Biochemist: What is the target, and where is the site?

Structural biologist: It is an IrrE N-terminal-like domain-containing protein from Gammaproteobacteria. The site spans helices and loops, mixing hydrophobic and charged residues. Structures and binding outcomes here are all predictions, with no affinity measurements behind them.

Biochemist: The target sequence is: MEKAINTILNFFDEISLPYQLVHLDDKTFLPGIKIDNGGLLIDTEKLLHPGDLLHEAGHIAINPPADRTELSGDMKYAGHTGAEETAAIAWSYAACKYINLDVTVLFHKEGYKGGSSNMIDAFESGGGFGFPLLQYWQMCEANGTPEGYPKMKVWLRSN

The starting nanobody, numbered sequentially, is: QVQLVESGGGLVQAGDSLRVSCAGSGFTFSDKAMGWFRQAPGKEREFVASIIDDDFDLYADSVRGRFTISRDNAESMMYLQMNSLKPEDTAVYYCAALVFEADEGGYLIRTIYWGQGTQVTVSS

A model of the two together, with the target as the first chain:
């Protein structure tokens, strides 16, 4: 738990993704995490699943810089589109591979409700969904080549 | 239960057109990312086309201009119209969906579903 959190926070420092360690008084959709003003507010005492940090970071990362400062609040089920969810998952998988984190930390059973093995199988076999959006935004190359997804060219969408 | 079933594959000659279909059940199409992938013998599964939020569709470079993805959310059908087919388009074609459903208590469903695939063979 603590080791995975530190690995993820070091990655956020590397890519300059904003975050703050705080105490969160209110309930959040994902335990211990809230998006505020284009960054993450993280309560490490309430955080249950470190991989959720990567998923929420993905939502920030796939937004153009001009829109990031307007991102605030819980990522509730009614608050994001299928495109955003799809791209954020693909981004978070690429991050897992980059930092050499166990993919079960990302695709944990509690967050994926029995779908964890399907997600792992799909992404590990080159059939993961969402990377074409990352490619369209020029964040990665097409999968199936040594330089393609899940390798990323940039971690934060530029335009 | 979520299910995806492809149909419409077959043997055609180079230059022909073919339409493959994907019938879905057990989820609502309209807010789900869906797409087509293909796998030729001895190769990894590769992206072909996707339709995202009905306003956004993407194509692999190898098929752009020849293939068109569409879906009918009311009938729970997704289509891939394949024109100007080439022998290198020979593959098993799979439809896929990233399905997630959530309420106030969290996610209820969150996974990728695949169809069983339909064979497309393009002879020279």
């Amino acid at each position: 738990m603590e080791k995975a959190i530190n690995t993820i926070l070091n990655f956020f420092d590397e890519i300059s993704l904003p975050y703050q360690l705080v105490h969160l008084d209110d309930k959040t959709f994902l335990p211990g995490i809230k998006i505020d003003n284009g960054g993450l507010l993280i309560d490490t005492e309430k955080l249950l699943h470190p991989g959720d940090l990567l998923h929420e970071a993905g939502h920030i990362a796939i937004n153009p810089p001009a829109d990031r400062t307007e991102l605030s609040g819980d990522m509730k089920y009614a608050g994001h589109t299928g495109a955003e969810e799809t791209a954020a998952i693909a981004w978070s998988y690429a991050a897992c591979k980059y930092i050499n984190l166990d993919v079960t930390v990302l695709f944990h059973k509690e967050g994926y409700k029995g779908g964890s093995s399907n997600m792992i199988d799909a992404f590990e076999s080159g059939g993961g969904f969402g990377f074409p959006l990352l490619q369209y935004w020029q964040m990665c190359e097409a999968n199936g080549t040594p330089e393609g997804y899940p390798k990323m060219k940039v971690w934060l969408r530029s335009n | 239960q979520v299910q995806l079933v492809e149909s419409g594959g077959g043997l055609v000659q180079a230059g022909d057109s073919l339409r493959v279909s994907c019938a879905g059940s057990g989820f609502t199409f309209s807010d789900k990312a869906m797409g087509w992938f293909r796998q030729a013998p001895g190769k990894e599964r590769e992206f072909v086309a996707s339709i995202i939020d009905d306003d956004f569709d993407l194509y692999a470079d190898s098929v752009r201009g020849r293939f068109t993805i569409s879906r009918d959310n009311a009938e729970s059908m997704m289509y891939l119209q394949m024109n100007s087919l080439k022998p290198e388009d020979t593959a098993v074609y799979y439809c896929a969906a990233l399905v997630f459903e959530a309420d106030e208590g969290g996610y209820l469903i969150r996974t990728i579903y695949w169809g069983q695939g339909t064979q497309v063979t393009v002879s020279s």

What is the expected outcome of lysine in place of the binder's Leu58, which rests in CDR2 against target Pro132, Leu133 and Tyr136?

Structural biologist: Probably greatly diminished binding. Lysine keeps target Pro132 and hydrogen-bonds to Gln135, but loses Leu133 and Tyr136, and the pose shifts. A charge seems ill suited to this hydrophobic patch.

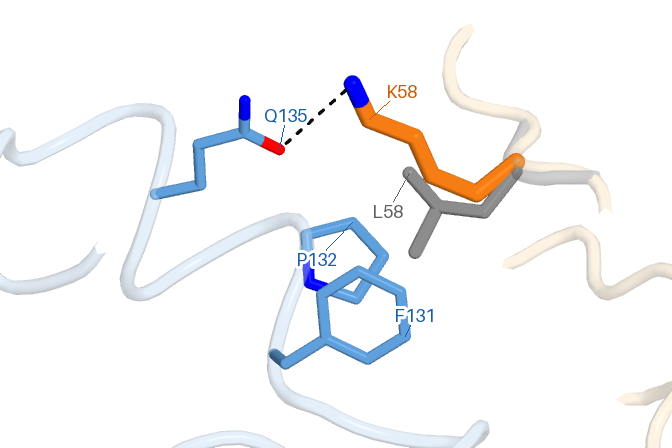
Lysine in place of Leu58 near target Phe131, Pro132 and Gln135, with the old binder overlaid on the new pose (old side chain gray, new orange, target blue). Each close-up shows one of several predicted models, with close polar atoms joined by dashes; some don't hold up in repeat predictions, and the text doesn't count them.

Biochemist: Also in CDR2, Asp53 touches target Ala83, and Phe56 touches Leu133 and Tyr136. Are asparagine in place of Asp53 and aspartate in place of Phe56 together a downgrade?

Structural biologist: Yes, a predicted downgrade. Asn53 only grazes target Ala83, and Asp56 makes no lasting contact. Losing the aromatic packing is a plausible cause, though neither substitution is isolated.

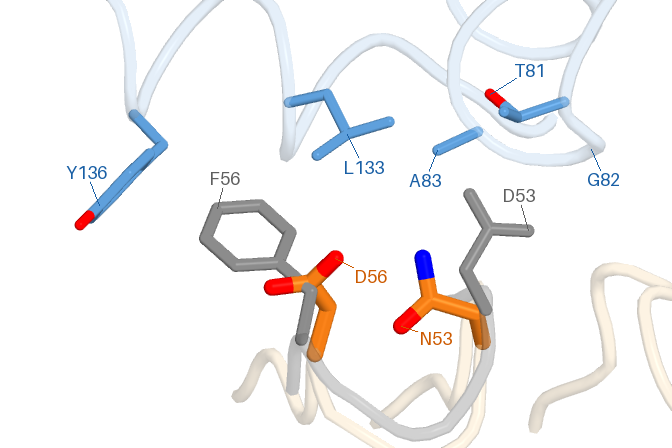
Asparagine in place of Asp53 and aspartate in place of Phe56, near target Ala83, Leu133 and Tyr136.

Biochemist: In CDR3, Arg110 forms a salt bridge with target Glu85 and hydrogen bonds to His55, Tyr112 and the Gly111 backbone. Is binding tighter or looser with glutamine in place of Arg110?

Structural biologist: Looser, as modelled. Glutamine hydrogen-bonds to target Glu85 and touches Ile89 and Tyr112, but is shorter and neutral, which probably costs it the salt bridge and the other hydrogen bonds.

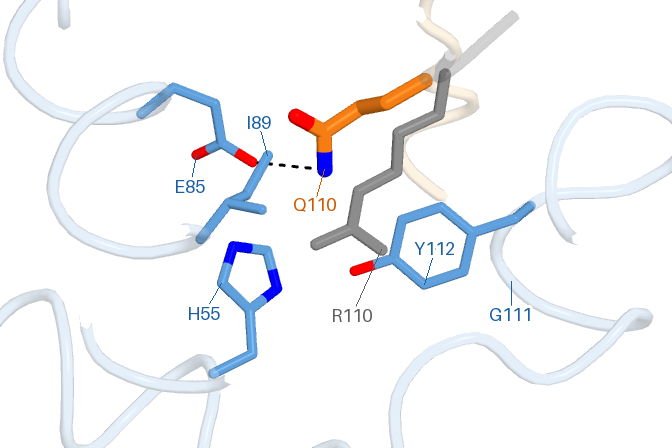
Glutamine in place of Arg110, near target His55, Glu85 and Tyr112.

Biochemist: In the same loop, Leu98 contacts target Thr86, Ile89, Met119 and Phe129, while Asp103 brushes Phe29. Tell me what phenylalanine in place of Leu98, with serine in place of Asp103, does to affinity.

Structural biologist: It raises predicted affinity, and this variant becomes the parent, the best design so far. Phe98 keeps leucine's partners and adds target Glu85; Ser103 has no stable contact. The ring may fill the hollow better, but the pair shares the credit.

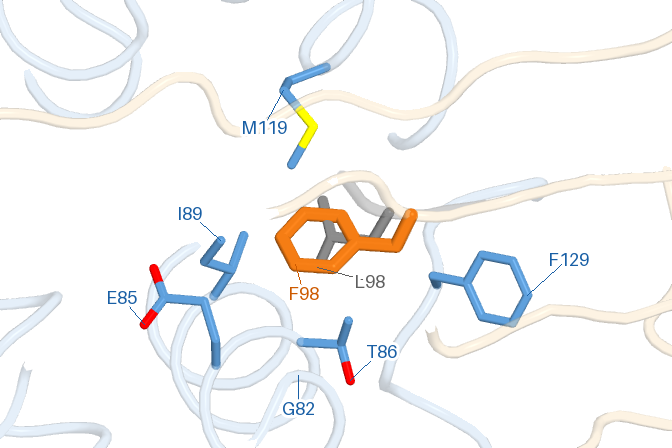
Phenylalanine in place of Leu98, near target Thr86, Ile89, Met119 and Phe129.

Biochemist: Ile109 in CDR3 skims target Tyr112 and Lys113. Briefly: leucine in place of Ile109 and binding?

Structural biologist: No appreciable computed effect, so the parent stays. Leucine skims the same residues and target Gly115; with so little contact, branching probably matters little.

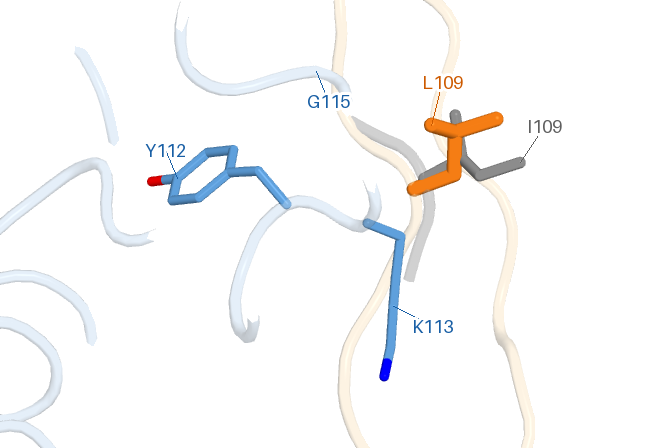
Leucine in place of Ile109, near target Tyr112, Lys113 and Gly115.

Biochemist: Neighbouring Leu108 lightly touches target Gly111, Tyr112 and Lys113. What do you expect of arginine in place of Leu108?

Structural biologist: Probably improved binding, making this the new parent. Arginine forms a salt bridge with target Glu85, and the binder's Gly106 gains a backbone hydrogen bond with target Phe29. A long, positive side chain seems to reach a partner that leucine cannot use.

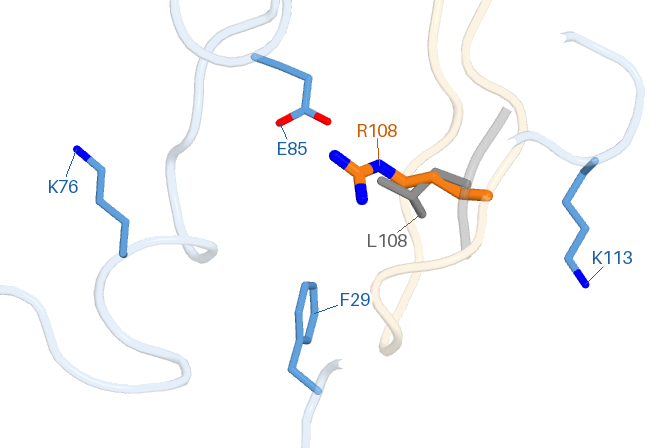
Arginine in place of Leu108, near target Phe29, Glu85 and Lys113.

Biochemist: Given that backbone bond to target Phe29, is arginine in place of Gly106 a downgrade?

Structural biologist: Yes, by prediction. Arginine lies against target Phe29 without the bond. The binder's Tyr107 loses target Pro31 and Asp52, and its Arg108 loses the salt bridge. The bulk may disturb the loop.

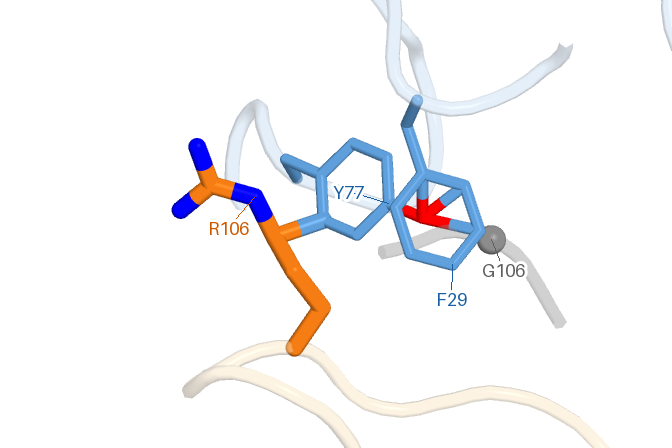
Arginine in place of Gly106 near target Phe29 and Tyr77, with the old binder overlaid on the new pose.

Biochemist: In CDR2, Ile52 sits against target Leu133. Is binding tighter or looser with tyrosine in place of Ile52?

Structural biologist: Tighter in the model, so this becomes the parent. Tyrosine spans target Ala83 and Leu133. The binder's Phe56 gains contact with target Leu133, and its Asp31 a backbone bond with target Gly82. The broader ring probably seats this side more snugly.

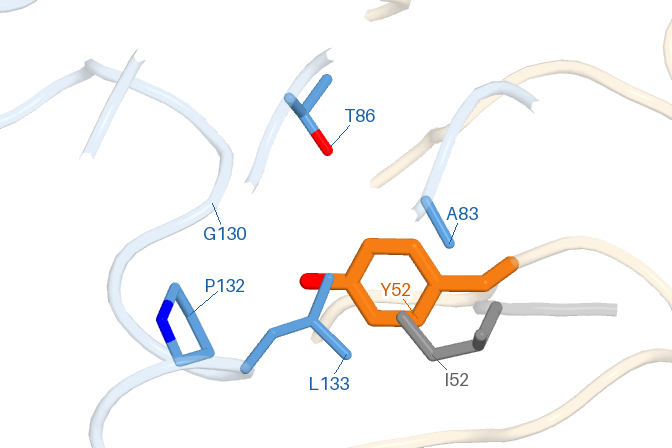
Tyrosine in place of Ile52, near target Ala83, Pro132 and Leu133.

Biochemist: Gly106 still bonds to the target's Phe29 backbone. Tell me what alanine in place of Gly106 does to affinity.

Structural biologist: It leaves predicted affinity about unchanged, and the parent stands. Alanine trades the bond for packing against target Phe29 and Leu30. The binder's Arg108 again loses its salt bridge, so that loss alone is unlikely to explain the result with arginine at 106.

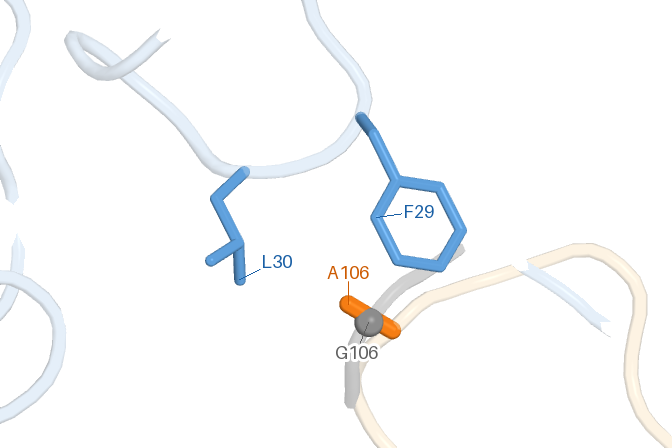
Alanine in place of Gly106, near target Phe29 and Leu30.

Biochemist: Ser50 in CDR2 grazes target Pro132, and Phe98 contacts Glu85, Thr86, Ile89, Met119 and Phe129. Briefly: valine in place of Ser50 plus tryptophan in place of Phe98?

Structural biologist: The pair impairs modelled binding. Valine meets target Phe129 and Pro132, and tryptophan keeps phenylalanine's partners, but the binder's Asp31 and Gly106 lose their backbone bonds to the target. Crowding is possible, from either substitution.

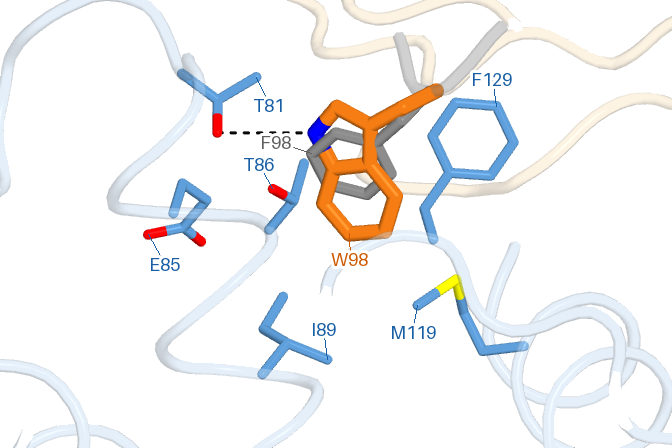
Tryptophan in place of Phe98, near target Thr86, Ile89, Met119 and Phe129.

Biochemist: Arg110 now engages target Glu85, Tyr112 and the Gly111 backbone. What is the expected outcome of serine in place of Arg110?

Structural biologist: Probably much weaker binding. Serine retains only target Tyr112, and the binder's Arg108 and Thr111 lose contacts too. Lacking both charge and reach, it likely leaves this stretch poorly anchored.

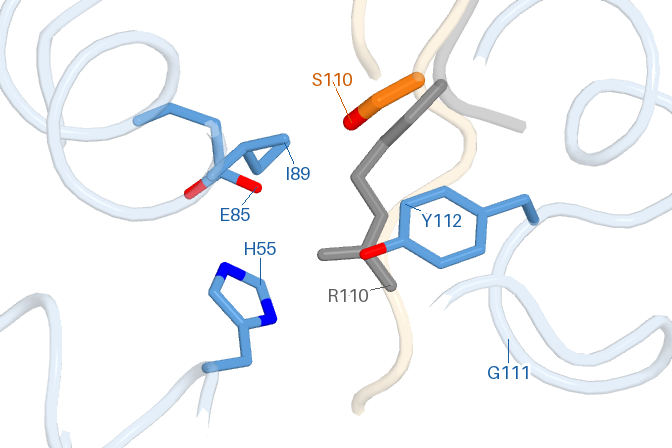
Serine in place of Arg110, near target Glu85, Gly111 and Tyr112.

Biochemist: Ser103 scarcely reaches target Phe29. Is restoring aspartate in place of Ser103 a downgrade?

Structural biologist: No, essentially a lateral move in prediction, and serine stays. Aspartate finds no steady partner. This suggests that Phe98 supplied the earlier paired gain.

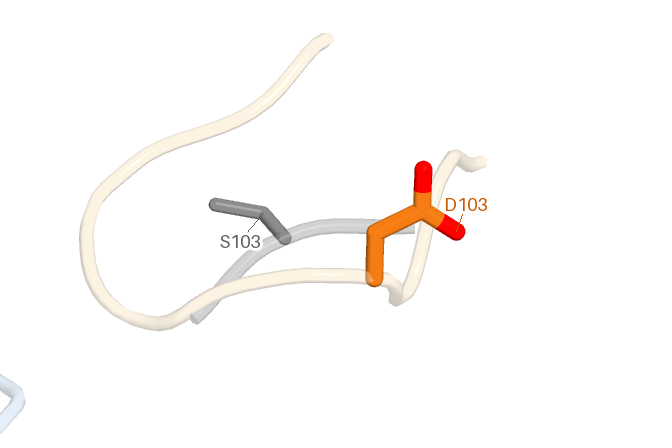
Aspartate in place of Ser103, with no target residue close enough to draw.

Biochemist: Gly105 in CDR3 also brushes target Phe29. Tighter or looser with serine in place of Gly105?

Structural biologist: Neither; it is predicted to bind about as well, so the parent remains. Serine makes no persistent contact, and nearby gains and losses may cancel.

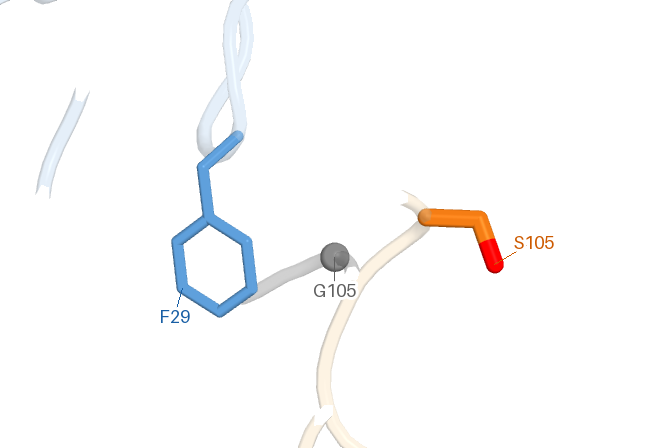
Serine in place of Gly105, near target Phe29.

Biochemist: Adjacent Glu104 skims target Phe29 and Tyr77. Tell me what valine in place of Glu104 does to affinity.

Structural biologist: Computed affinity stays about level, and valine is not kept. It has no regular partner, suggesting this part of CDR3 contributes little directly.

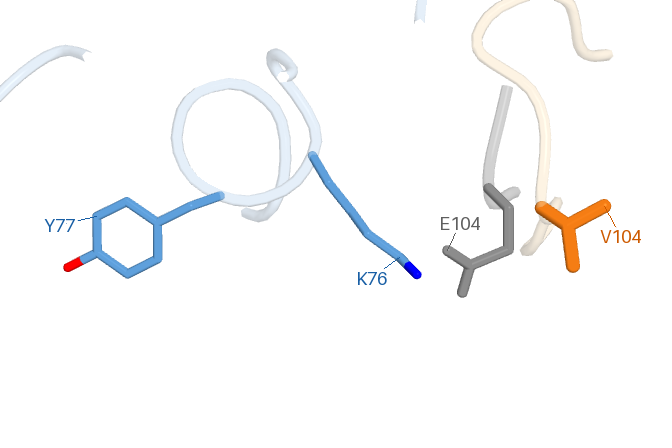
Valine in place of Glu104, near target Lys76 and Tyr77.

Biochemist: Gly35 in CDR1 only just reaches target Phe129. Briefly: leucine in place of Gly35 and binding?

Structural biologist: No clear predicted effect, so glycine stays. Leucine packs against target Phe129, while the binder's Arg108 loses a backbone bond to target Gly111. The extra packing brings no evident net benefit.

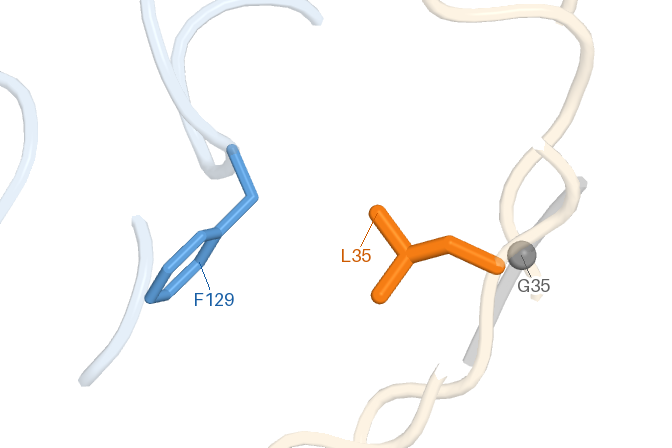
Leucine in place of Gly35, near target Phe129.

Biochemist: Gly106 holds target Phe29, and Arg110 holds Glu85, Gly111 and Tyr112. What do you expect of valine in place of Gly106 with leucine in place of Arg110?

Structural biologist: Probably diminished binding. Valine loses the backbone bond and merely brushes target Lys113. Leucine contacts target Glu85, Ile89 and Tyr112 without arginine's polar bonds. That fits the other substitutions at 110, though valine may contribute.

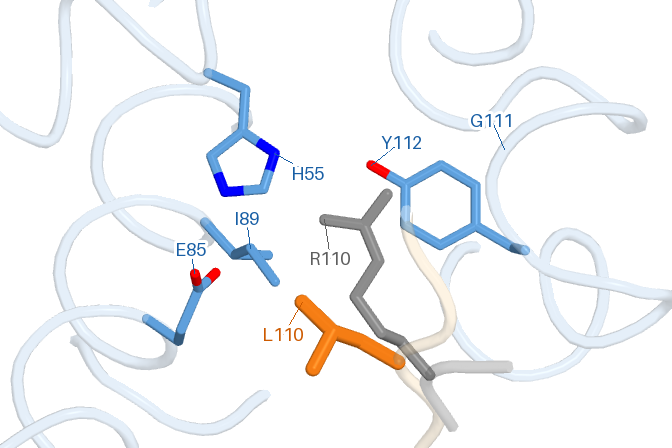
Leucine in place of Arg110, near target Glu85, Ile89 and Tyr112.

Biochemist: Which design is best overall?

Structural biologist: The parent carrying Tyr52, Phe98, Ser103 and Arg108. It is predicted to bind far better than the start, with a confidently modelled interface.

Its sequence is: QVQLVESGGGLVQAGDSLRVSCAGSGFTFSDKAMGWFRQAPGKEREFVASIYDDDFDLYADSVRGRFTISRDNAESMMYLQMNSLKPEDTAVYYCAAFVFEASEGGYRIRTIYWGQGTQVTVSS

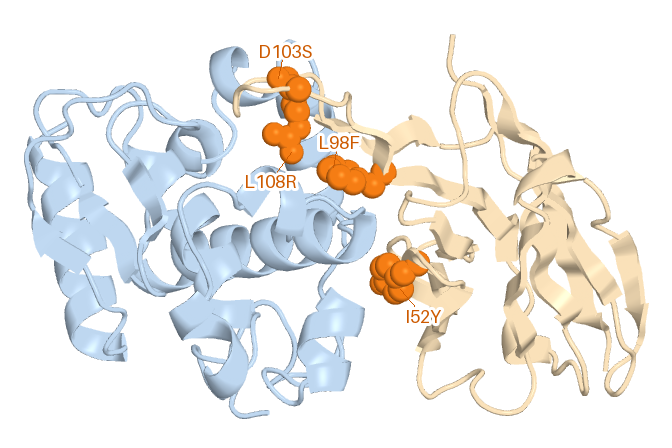
The final complex, with the target pale blue, the binder pale orange and side chains differing from the start as orange spheres.

Biochemist: What does this target want from a binder?

Structural biologist: The predictions favor arginines at binder positions 110 and 108, facing target Glu85, and phenylalanine at 98 against target Thr86, Ile89, Met119 and Phe129. They favor Tyr52, Phe56 and Leu58 covering the hydrophobic surface around target Leu133. The binder's Tyr107, which hydrogen-bonds to target Asp52, and its framework Phe37, Phe47 and Trp114 also make contacts, though their alternatives are unexplored.

Binder positions 103 to 105 and 109 appear tolerant, while 106 seems best kept small. The predictions argue against removing arginine from 110, putting charge at 58 or perhaps 56, and enlarging 50 and 98 together.